Biochemist: The target is acyl carrier protein from Actinomycetes.

Target sequence: MSLRADLYADITGFLTAKCDADPDELSAESDLYNDIGIDSLDLVAMAQTLQGAYGISMDDERIGSLRTVGDVLEFAVSKVETTATV

Starting minibinder: SNEGKTAAERVRELLEQMARKLERAAEKAEGYRRAYEGRGEPLTPSVALLFRIAPVQVINYYTRKIRRVLEEEQ

Predicted complex (target, then binder):
Amino acid sequence: MSLRADLYADITGFLTAKCDADPDELSAESDLYNDIGIDSLDLVAMAQTLQGAYGISMDDERIGSLRTVGDVLEFAVSKVETTATV
Amino acid sequence: SNEGKTAAERVRELLEQMARKLERAAEKAEGYRRAYEGRGEPLTPSVALLFRIAPVQVINYYTRKIRRVLEEEQ
């Protein structure tokens, strides 16, 4: 079971279903703003969805610096791993 | 070929898409502002910045796409 694979699927699923992203253009290297064409408020909405689904907090000043799908993935992985640790 | 769109038609479609995205960005910003007020929390500078830059991000994206269409005319 791979947390990274599950998160990647949820991130790309949000982008395609909620942000009208072209699935043929999605990869970890895809630039959220320049390649996919979302805005920063879409990123906030995606973060809120991930917070609900994984029981994590993504309310962090670094969210504004996330540029690629991979950046979102690694940020979310880090938050889940930090939250899951006791 | 009659399957192709003219550059003018492609630009008009991009402008219409941009307008819809800007309207949605404004609606999202209002919705998030209300959510923060409902929690009794002020907007942090980082969140306030996200509200301010969202329309810029939309404009930059569609400007680049429009420029590409015009370059293809050459």

Structural biologist: All structures and outcomes here are computed, not measured in an experiment.

Biochemist: Assume the binder gets F51I. Is binding predicted to drop?

Structural biologist: No, it's predicted to rise. On the binder's second helix, both phenylalanine and isoleucine rest against target L41, so the smaller, branched side chain may simply fit that leucine better. This design becomes the parent, the one further swaps build on.

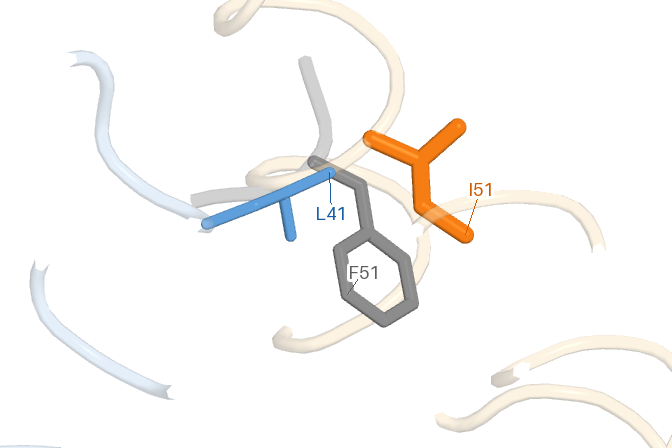
F51I beside target L41, with the old side chain gray, the new one orange and target residues blue. In every panel, a dashed line is a polar contact in that particular model; the text goes by what most predictions agree on, which may be fewer bonds.

Biochemist: If we make K28E+Y61H, do we lose affinity?

Structural biologist: Yes, predicted affinity falls sharply. In the parent, K28 on the first helix forms salt bridges with target D39 and D42, while Y61 on the second covers target N34 through G37. The variant has no reliable placement. Glutamate could repel those aspartates and histidine offers less surface, but I can't separate the effects.

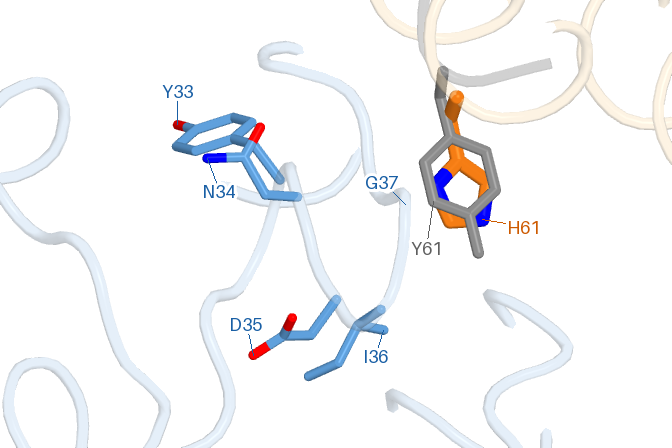
Y61H with target Y33, N34, D35, I36 and G37.

Biochemist: Is the I51K design worse at binding than the parent?

Structural biologist: Yes, it's predicted to be worse. Lysine still reaches target L41, and binder Y32 and L50 even gain contact with target V44. A charged side chain is probably a poorer partner for leucine, and we keep isoleucine.

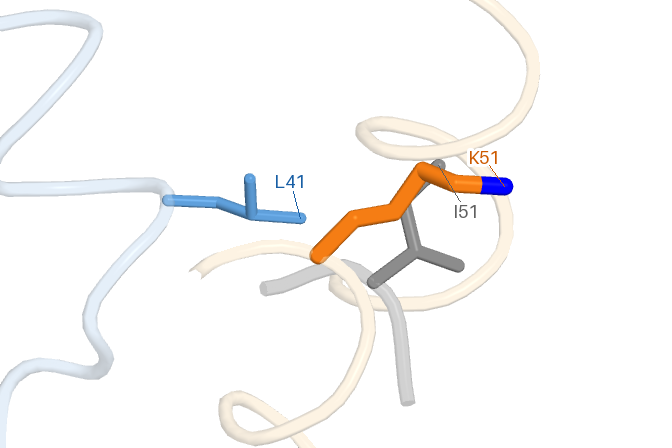
I51K next to target L41.

Biochemist: Would the binder bind better or worse after L50F?

Structural biologist: Much better, by prediction. Leucine at this second-helix position meets only target S40, with a backbone hydrogen bond included. Phenylalanine spreads across target S40, V44, D60 and G64, suggesting that the broad ring covers surface leucine can't reach. This is the new parent.

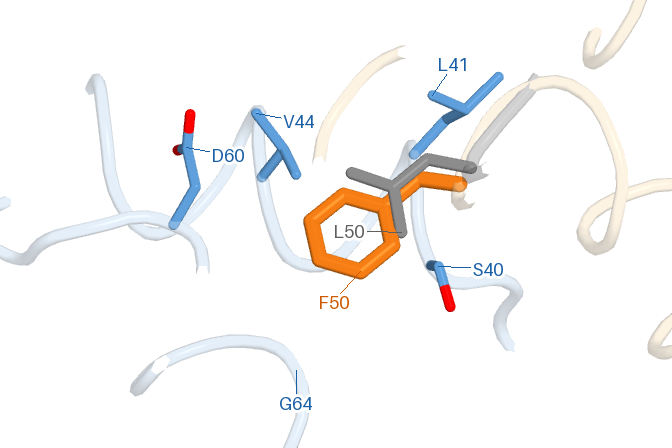
L50F among target S40, L41, V44, D60 and G64.

Biochemist: Suppose we now introduce I51F. Is binding predicted to drop?

Structural biologist: Yes, it's predicted to drop steeply. The parent's isoleucine sits against target L41, but restoring phenylalanine leaves no convincing bound structure. Adjacent rings at binder positions 50 and 51 may be hard to accommodate. I51 stays.

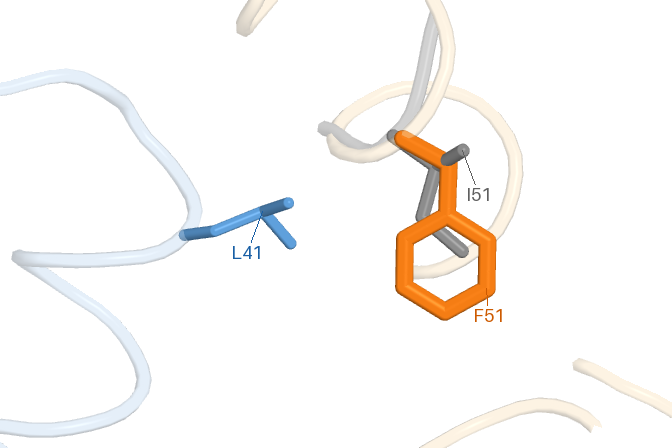
I51F beside target L41.

Biochemist: Does Y61R cost us affinity?

Structural biologist: Yes, a great deal of predicted affinity. The tyrosine lies over target N34, I36 and G37, whereas the arginine design can't be placed with confidence. Although the target is acidic, this patch seems to prefer a broad aromatic ring to a flexible positive side chain.

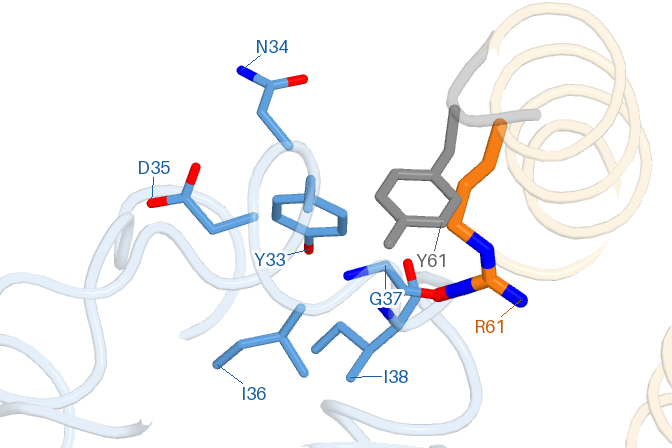
Y61R with the target stretch from Y33 to I38.

Biochemist: Is V47M+Q57N a worse binder than the parent?

Structural biologist: No, it's predicted to be better. Both swaps are on the second helix. Valine only grazes target D60, while the longer methionine makes hydrophobic contact with target V44. Asparagine keeps glutamine's contacts with target Y33 and D39 and its hydrogen bond to the S40 backbone, but drops the other bond to that serine.

Elsewhere, binder Y32 gains a hydrogen bond to target Q48, and binder K21 replaces R24 in a salt bridge to target D20. Neither swap can take the credit alone, and both carry forward.

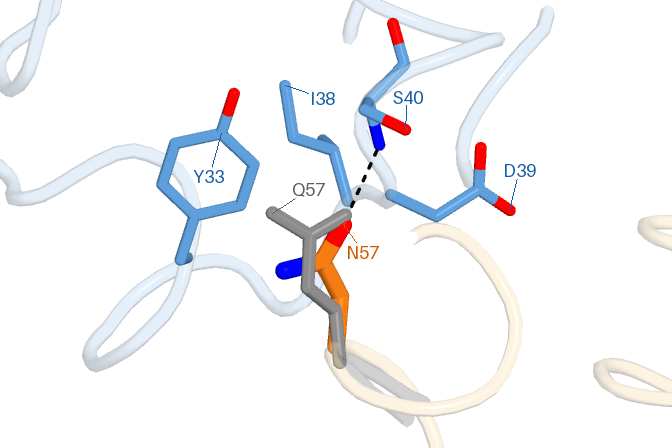
Q57N with target Y33, I38, D39 and S40.

Biochemist: On this parent, would binding be better or worse after I51F?

Structural biologist: Worse, according to the prediction. Either residue touches target L41, so the contacts don't explain the gap, but the preference for isoleucine holds in this background too.

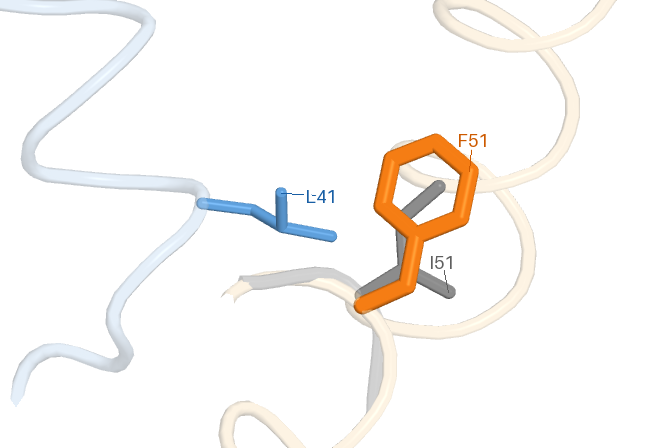
I51F and target L41.

Biochemist: Assume K28A+S46A goes in. Is binding expected to drop?

Structural biologist: No, it's predicted to stay about level. Alanine at 28 still touches target L41 but gives up the salt bridges to D39 and D42. Binder K21 leaves target C19 and D20 to take those bridges over, which may compensate. On the second helix, position 46 meets target D60 either way. The parent stands.

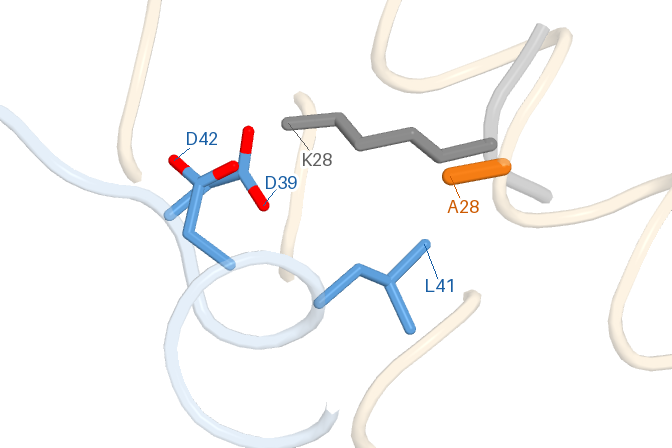
K28A with target D39, L41 and D42.

Biochemist: If we make A29L, do we lose affinity?

Structural biologist: Yes, modelled affinity plunges. This first-helix alanine just brushes target L41, and with leucine no trustworthy complex emerges. My inference is that there's too little room for the larger side chain.

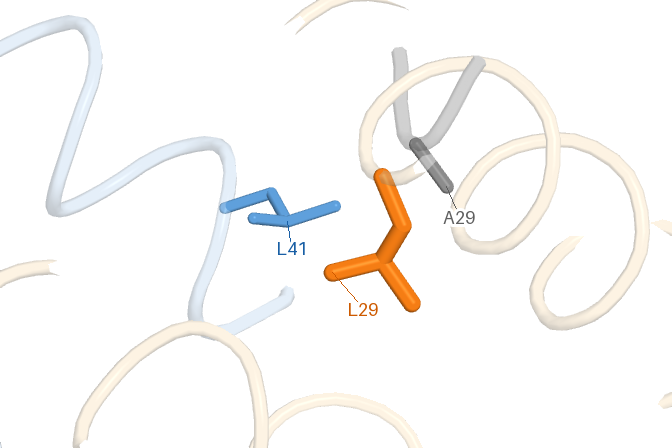
A29L near target L41.

Biochemist: Does I51H+A54E bind worse than the parent?

Structural biologist: Yes, far worse in the prediction, with no dependable binding geometry. The parent's I51 and A54 both touch target L41, and A54 also sits against target D39. Histidine brings polarity to a hydrophobic contact, while glutamate puts bulk and negative charge beside an aspartate. Either or both could be responsible.

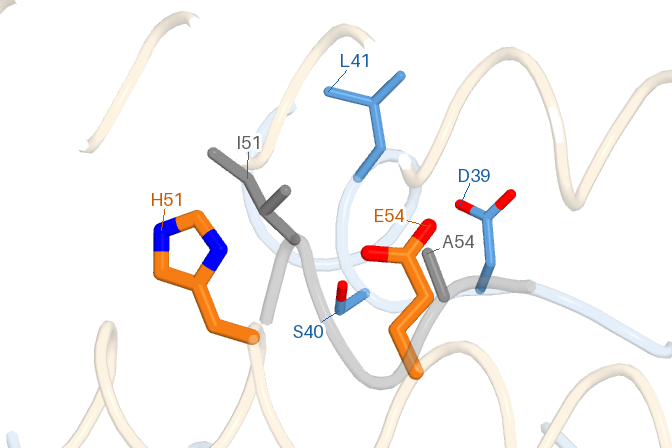
I51H+A54E with target D39, S40 and L41.

Biochemist: Would the binder bind better or worse after I51Y?

Structural biologist: Much worse, as computed. Isoleucine's contact with target L41 gives way to a complex too uncertain to interpret. Like phenylalanine, tyrosine may be an awkward shape for a site that seems to favor a compact aliphatic group.

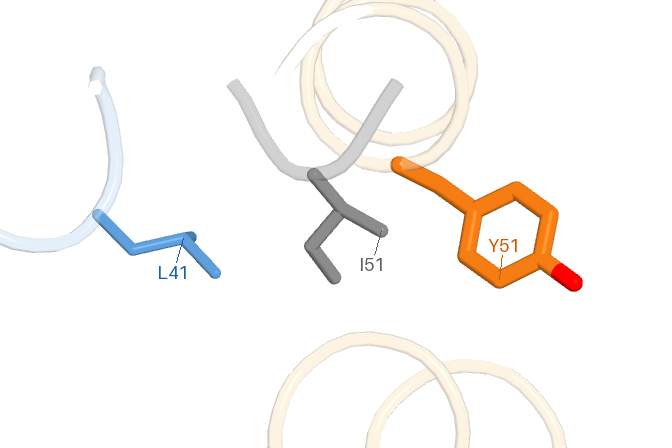
I51Y alongside target L41.

Biochemist: Say we introduce E27R+S46A. Is binding predicted to fall?

Structural biologist: No, it's expected to stay similar. Neither glutamate nor arginine at 27, on the first helix, engages the target consistently, and alanine at 46 keeps serine's contact with target D60. Binder R24 gains a salt bridge to target D20 without evident benefit, so we keep the parent.

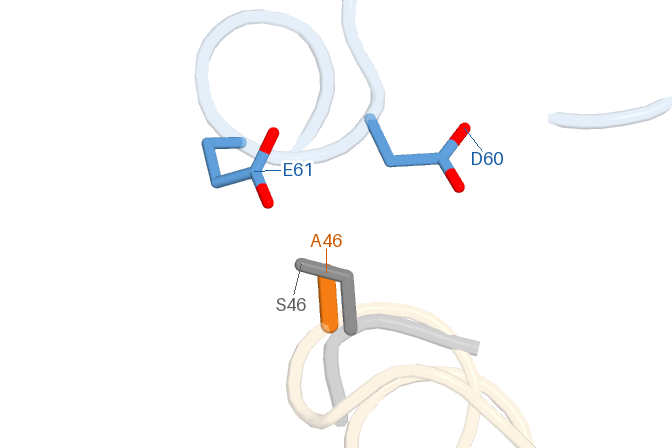
S46A with target D60 and E61.

Biochemist: Do we give up affinity with A25H?

Structural biologist: Yes, the predicted loss is large. Alanine here on the first helix scarcely reaches target D39 and L41. Histidine presses on both and hydrogen-bonds to D39, but binder Y32 loses its bond to target Q48, and binder I53 and A54 lose contact with target S40 and L41, respectively. The bulk may lever the interface apart.

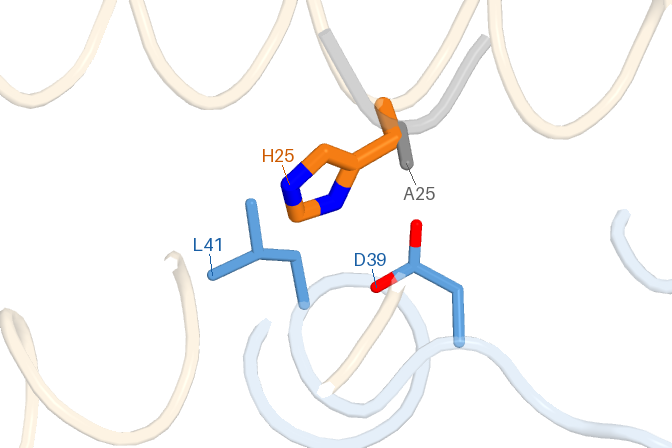
A25H beside target D39 and L41.

Biochemist: Is the Y36F design worse at binding than the parent?

Structural biologist: No, they're predicted to be comparable. This first-helix tyrosine only skims target D60, and phenylalanine makes no lasting contact, so the hydroxyl appears to matter little. The parent is unchanged.

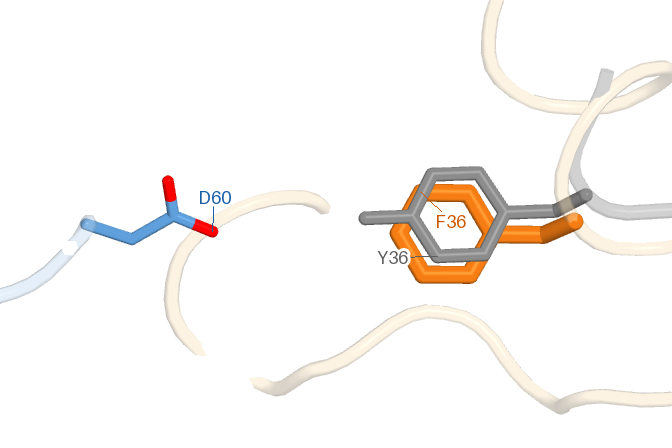
Y36F near target D60.

Biochemist: Would the binder do better or worse after A25L?

Structural biologist: Binding is predicted to be worse. Leucine turns alanine's glancing touch on target L41 into a full contact, but binder K28 loses that same partner, and binder K21 loses its salt bridge to target D20. As with histidine, a larger residue seems to displace existing contacts.

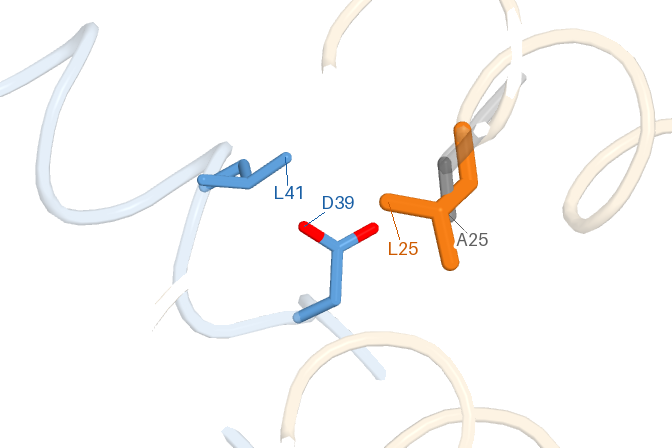
A25L with target D39 and L41.

Biochemist: Which design comes out best overall?

Structural biologist: The one carrying V47M+L50F+F51I+Q57N, which is predicted to bind far better than the start.

Its sequence: SNEGKTAAERVRELLEQMARKLERAAEKAEGYRRAYEGRGEPLTPSMALFIRIAPVNVINYYTRKIRRVLEEEQ

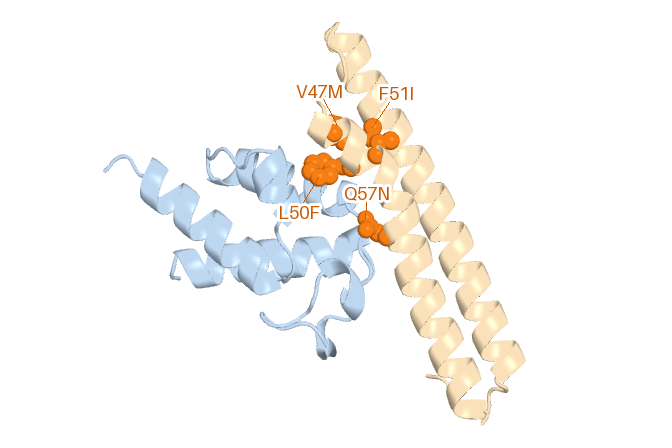
The final complex, with the target pale blue, the binder pale orange and side chains that differ from the start as orange spheres.

Biochemist: So what does this target want from a binder?

Structural biologist: The predictions favor hydrophobic cover over target L41 and V44. The clearest evidence is for a compact, branched isoleucine at binder position 51 and a broad phenylalanine at 50, along with tyrosine at 61 over target N34, I36 and G37. Binder M47 and N57 are favored as a pair, one reaching target V44 and the other hydrogen-bonding to the target's S40 backbone.

They also seem to favor a positive charge near target D39 and D42, supplied by binder K28 or perhaps K21. Binder positions 27, 36 and 46 tolerate the swaps tried.

On the binder, the predictions favor keeping alanine at 25 and 29 and avoiding rings or lysine at 51 and arginine at 61. Acidic residues at 28 and 54 also look unfavorable, though each appears only alongside another swap.